# Nanobody mutations against a gammaproteobacterial carrier domain

The target is a carrier domain-containing protein from Gammaproteobacteria.

Target sequence: MPESLIRTGIENKLLEQINVTASQATRGKEPCLQSYDKDIRIADLGLDSLKLVELVFELEAEFGIDVDESMLIQVSTLGDLVELIFTAIHAEVAT

Starting nanobody, numbered sequentially like the target: QVQLQESGGGLVQAGGSLRLSCAASGNITRFSVMGWYRQAPGKEREFVASISSSGSTYYADSVKGRFTISRDNAKNTVYLQMNSLKPEDTAVYYCAVVIFYPGGRLTIDEYWGQGTQVTVSS

Here is the predicted structure of the unmutated complex.
């Protein structure tokens, strides 16, 4: 299983969705992320917990996964979010 | 179905360069990631480099600064430019593609090439 390629896809889509979500929240501003870094804190992106839920909802639709609210409470960095998605993808595919 | 065909491997002196190519049949330009893995004799297959359909690139630490991955979406082809080659880079190099299908149901397809030998002599 090419896990590094799968992670690349998750990271790429995450950047796209963050920039879309941030654009909706900020009048006239361009998206704020140019590249992925696992240590970027979600709180530093201007996305509050509501926007984080919106972001995850869009990612759930894109990847066809189901992430409950208890998992979201544990997410503080982009790396945490990627790991949550990665784990959910493998749970859905592992049969 | 996607089929992958690698080319460009061979024998090269240390310090030399090679360019690997991998052409994919079928439409992979949507949400997909192409990349390269390598496997030296007696070792586990290891990640080398990846590139998304939007052009985002990632590299293993051992190749950063020496290898460059690029992608031609119109030709469904990924390239690996390998410069400053070392004997430690000797391996079978495998092209890989992961396709993420958009929509309300997750499907991830993964495809592998047959491998191409790269041998770097001292």

All structures and binding effects described here were predicted by computation, and none was measured.

## CDR1 and CDR2

The first variant, F31I/S54N, gave a predicted loss against the starting design. In CDR1, F31 had rested against the target's G9, K13 and F63, while S54 in CDR2 had hydrogen-bonded to target N12. The variant could not be placed reliably on the target, so its contacts were unknown and neither mutation could be singled out. The starting design remained the template, the best design so far and the basis for the next variant.

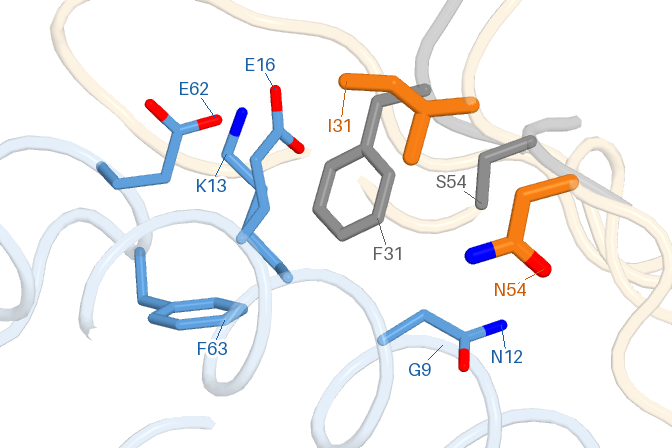
F31I/S54N near target G9, N12, K13 and F63, with old side chains in gray, new ones in orange and target residues in blue. Here and below, any dashes link polar atoms that lie close in one sampled model; the text follows the consensus of the predictions, so the two can differ.

With F31L/Y58W, the modelled interaction also got weaker. Leucine removed the aromatic ring at position 31, and tryptophan enlarged the one at 58, where tyrosine had lain against target T8 and E11. Again the binding geometry was too uncertain to interpret, and both mutations were dropped.

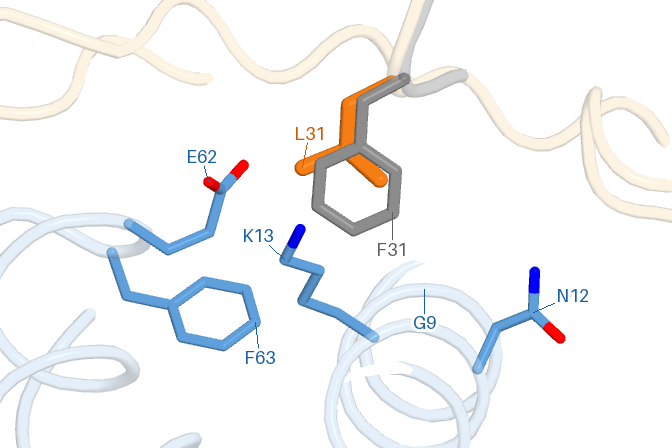
F31L with target G9, N12, K13, E62 and F63.

Predicted affinity rose with S53N/Y58N. Binder S53 had made no stable contact, and N53 only grazed target N12. At position 58, asparagine replaced the ring's packing with hydrogen bonds to target T8 and E11. A small amide suits such polar neighbors and was the likelier source of the gain, although it was not tested alone. This variant became the template, despite losing a contact between binder I108 and target I89.

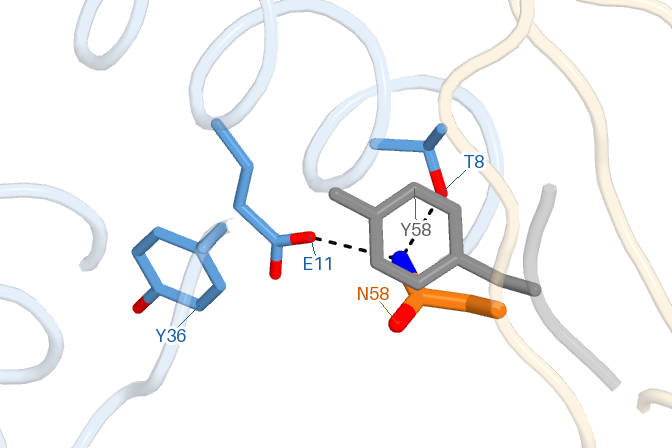
Y58N with target T8, E11 and Y36.

## CDR3 and the target's hydrophobic patch

A96L/I108L, both in CDR3, was expected to be a weaker binder. A96 had scarcely reached target L5, whereas L96 packed against P2 and L5. Position 108 touched target I6 with either side chain. Meanwhile, binder V98 lost target I6 and framework W112 lost target P2, suggesting that the extra bulk at 96 displaced its neighbors. The pair was not kept.

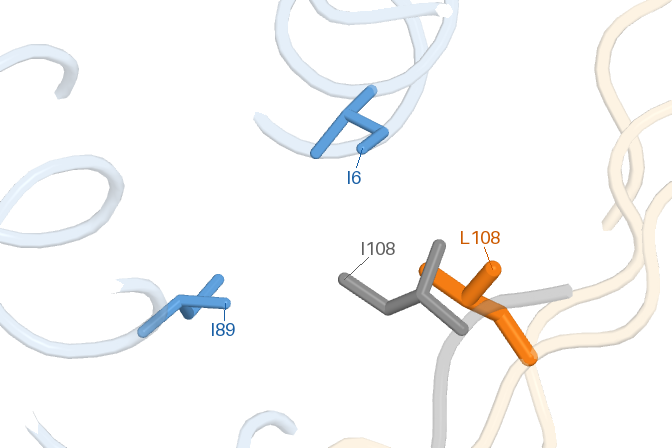
I108L with target I6 and I89.

E110D left predicted affinity about the same. The CDR3 glutamate had touched target M1 and P2, and the shorter aspartate kept only P2. Reaching the target's first residue apparently mattered little, and the template retained E110.

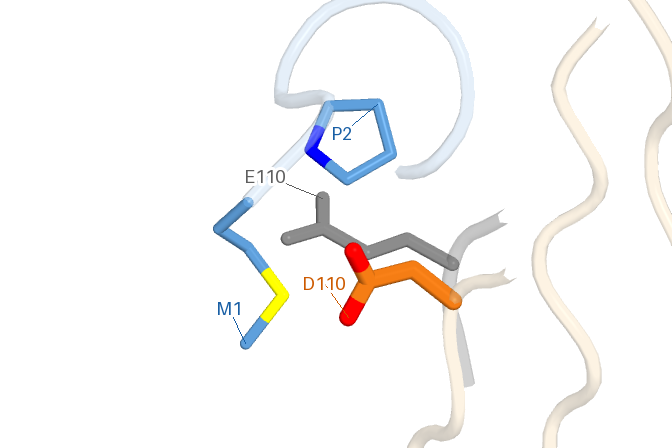
E110D with target M1 and P2.

N53S/L106I brought no clear predicted change and was set aside. Restoring serine at 53 removed the marginal contact with target N12, while isoleucine at 106 covered target F63 and I89 as leucine had. Tolerance of this reversion supported the inference that N58 had supplied the earlier gain.

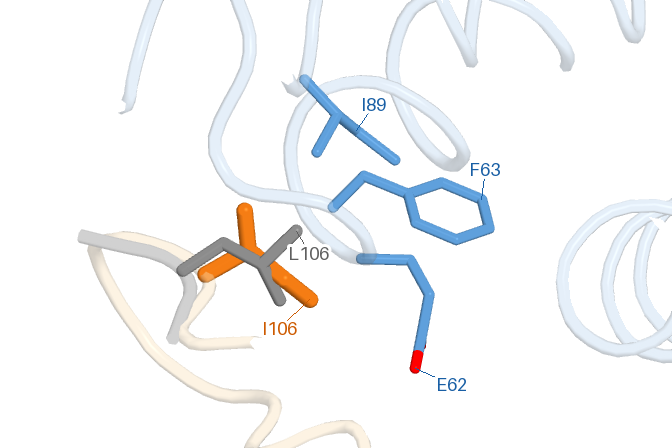
L106I with target E62, F63 and I89.

The modelled interaction held steady with V98I. Both side chains lay against target P2, L5 and I6, so the extra carbon found no new partner on this hydrophobic patch. Elsewhere, packing was lost between binder S56 and target N12, and between binder I108 and target I6. V98 stayed in the template.

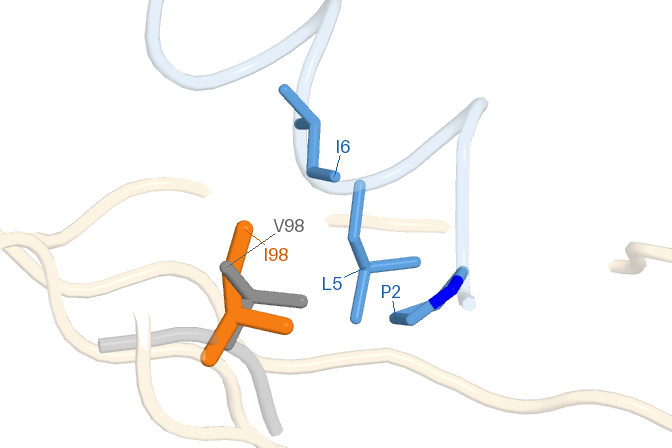
V98I with target P2, L5 and I6.

## Around target N12 and F63

S56V produced a predicted gain. The CDR2 serine had both hydrogen-bonded to target N12 and packed against it, and valine kept only the packing. Binder V98 also lost its contact with target I6. These contacts did not explain the improvement, though valine may have covered the helix surface better while binder S52 and S54 supplied polar partners for N12. V56 entered the template.

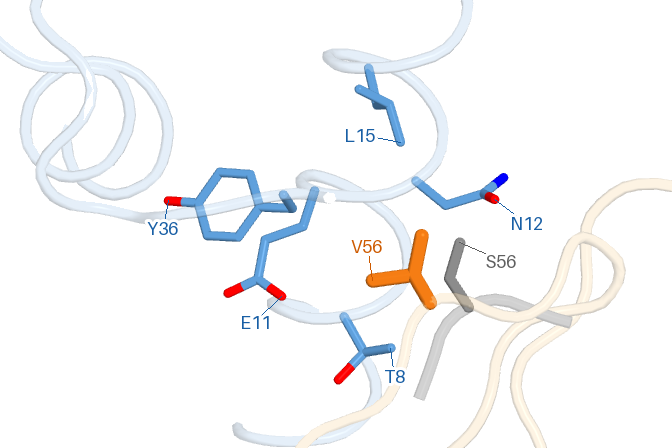
S56V with target T8, E11, N12, L15 and Y36.

S54G/L106V was expected to be a stronger binder. G54 hydrogen-bonded to target N12 through its backbone, taking over from the serine. V106 preserved leucine's contacts with target F63 and I89 and added a backbone-to-backbone hydrogen bond with F63. Next to it, binder R105 gained contact with target E92. Smaller side chains may have let both loops settle closer, but their contributions could not be separated. Both mutations were carried forward.

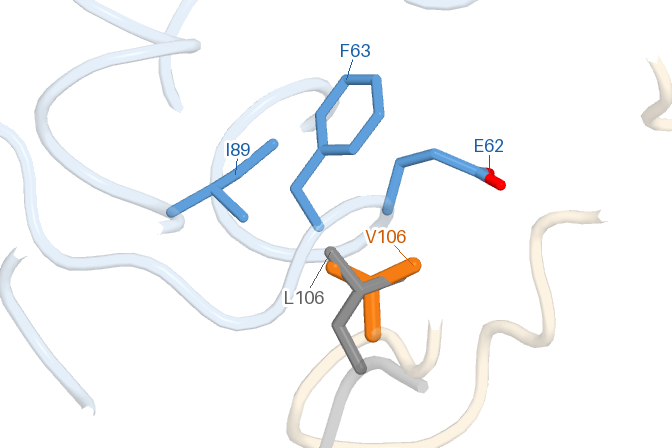
L106V with target E62, F63 and I89.

On its own, F31L made little difference to predicted affinity. Leucine kept target G9, gave up K13 and F63, and reached N12, while binder V56 picked up target T8. An aromatic ring thus appeared dispensable in this template, which also cast suspicion on Y58W in the earlier F31L/Y58W loss. With no advantage to leucine, F31 stayed.

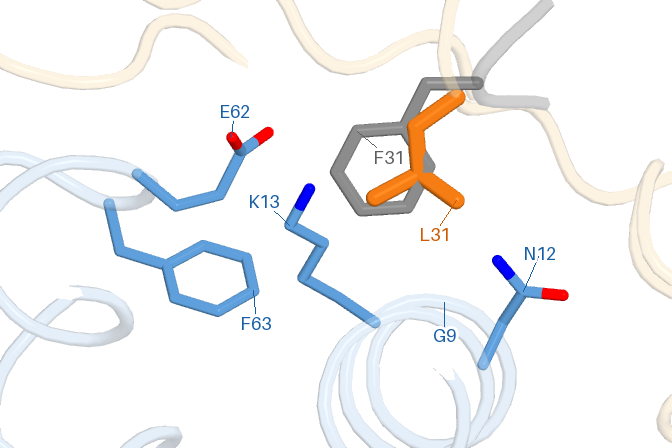
F31L with target G9, N12, K13, E62 and F63.

I108L/E110D was neutral in the predictions and was not adopted. Position 108 still touched target I6, and position 110 still touched P2. Binder V106 gained target I65 and E92, while R105 lost E92. Since L108 was tolerated here, A96L looked the more probable cause of the loss with A96L/I108L.

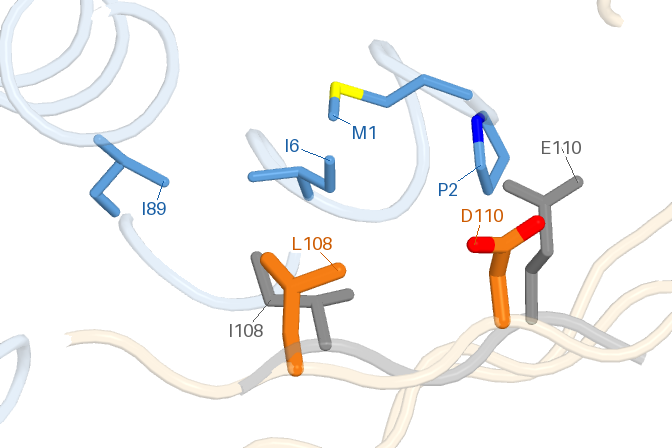
I108L/E110D with target M1, P2, I6 and I89.

Predicted affinity fell with S52T. Threonine retained serine's hydrogen bond and packing with target N12 and added contact with T8. However, the backbone bond from binder G54 to N12 disappeared, and binder F31 shifted from target F63 toward N12. The added methyl group probably crowded a closely fitted part of CDR2, so the template kept S52.

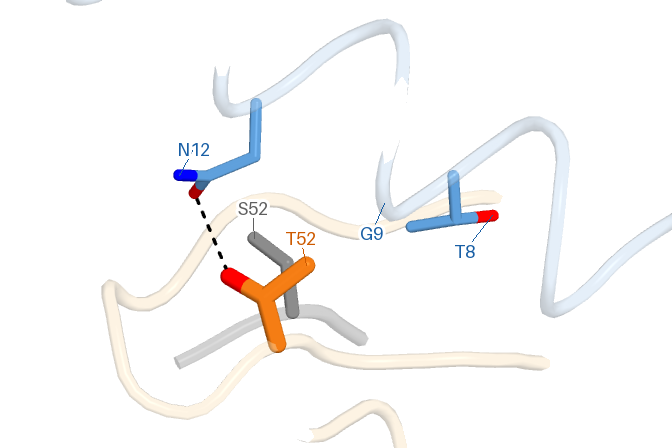
S52T with target T8, G9 and N12.

For F31L/I108L, the modelled interaction was about as strong as the template's. L31 retained target G9 and F63 and exchanged K13 for N12 and E62, while L108 stayed on I6. Binder V56 gained target T8, but V106 lost both its contact with I89 and its backbone bond to F63. Either these shifts offset one another or that bond was not decisive. Neither mutation was kept.

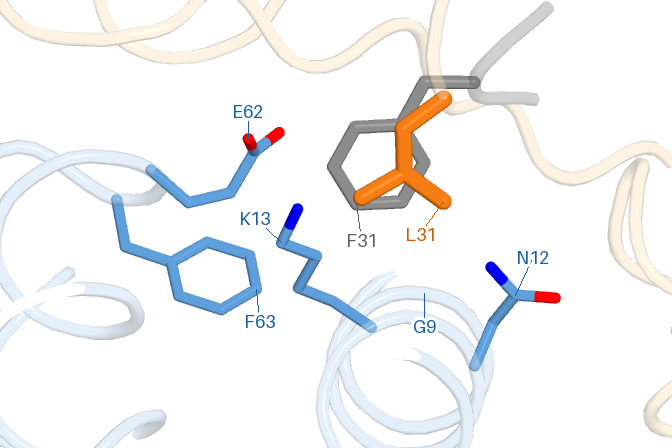
F31L with target G9, N12, K13, E62 and F63.

## The rim of the interface

E110D, tested alone on the updated template, again gave neither a predicted gain nor a loss. Both acidic side chains touched target P2, so the difference in length seemed unimportant. E110 remained.

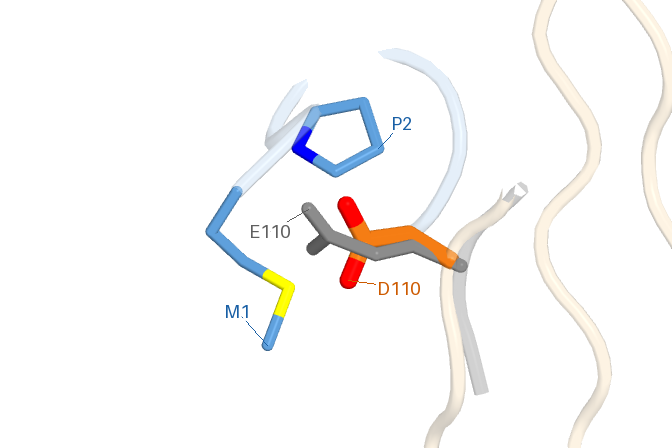
E110D with target M1 and P2.

Predicted affinity was essentially unchanged by S32N. Neither serine nor asparagine at this CDR1 position made a lasting contact with the target. Binder E110 gained target M1 without evident benefit, and the mutation was left out.

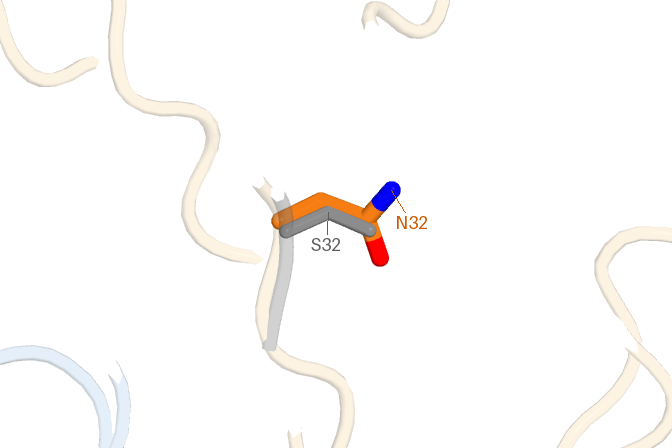
S32N, with no target residue close enough to be drawn.

T29S was expected to bind about as well as the template. This CDR1 position had no stable target partner before or after, which probably explained why removing a methyl group mattered so little. T29 was retained.

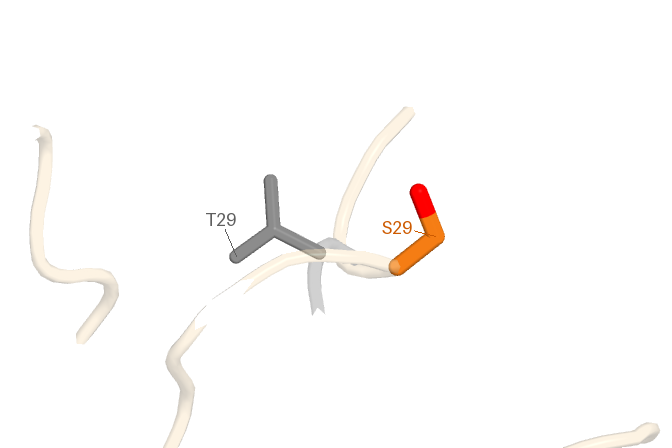
T29S, with no target residue close enough to be drawn.

N58W caused a large predicted loss and was discarded. Asparagine's hydrogen bonds to target T8 and E11 vanished, and tryptophan only brushed those residues. The bulky indole apparently reproduced neither the amide's bonding nor the original tyrosine's packing, consistent with the earlier loss for F31L/Y58W.

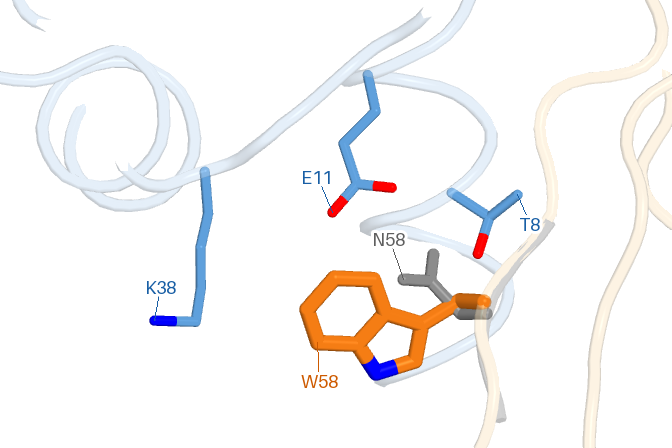
N58W with target T8, E11 and K38.

## What the target wants from a binder

The best design combined S53N, S54G, S56V, Y58N and L106V. It was expected to be a much stronger binder than the starting nanobody, and its interface was modelled with confidence.

Final sequence: QVQLQESGGGLVQAGGSLRLSCAASGNITRFSVMGWYRQAPGKEREFVASISNGGVTNYADSVKGRFTISRDNAKNTVYLQMNSLKPEDTAVYYCAVVIFYPGGRVTIDEYWGQGTQVTVSS

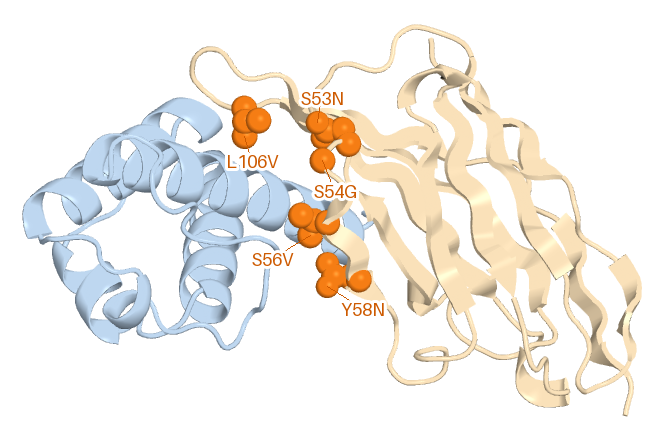
The final complex, with the target in pale blue, the binder in pale orange and the side chains that differ from the start as orange spheres.

Along the polar stretch of the target's first helix, the predictions favored compact CDR2 residues. Binder N58 hydrogen-bonded to target T8 and E11, and S50 also bonded to T8. Target N12 was held by the binder's S52, the backbone of G54 and a small hydrophobic side chain, V56.

Target P2, L5 and I6 were covered mainly by hydrophobic and aromatic side chains: binder V33, Y37, F47, V98, F100, I108 and W112. Most were never varied, so their importance was inferred from contacts alone. Binder F31, F100 and V106 surrounded target F63, with V106 also reaching I89 and R105 bonding to the backbone of E92. Valine at 106 was favored as part of a pair with G54.

The predictions argued against tryptophan at binder position 58, threonine at 52 and, less certainly, leucine at 96 and the F31I/S54N combination. Conservative changes at 29, 32, 98, 108 and 110 offered little. Overall, they favored keeping the hydrophobic contacts intact and fitting small side chains closely around target T8, E11 and N12.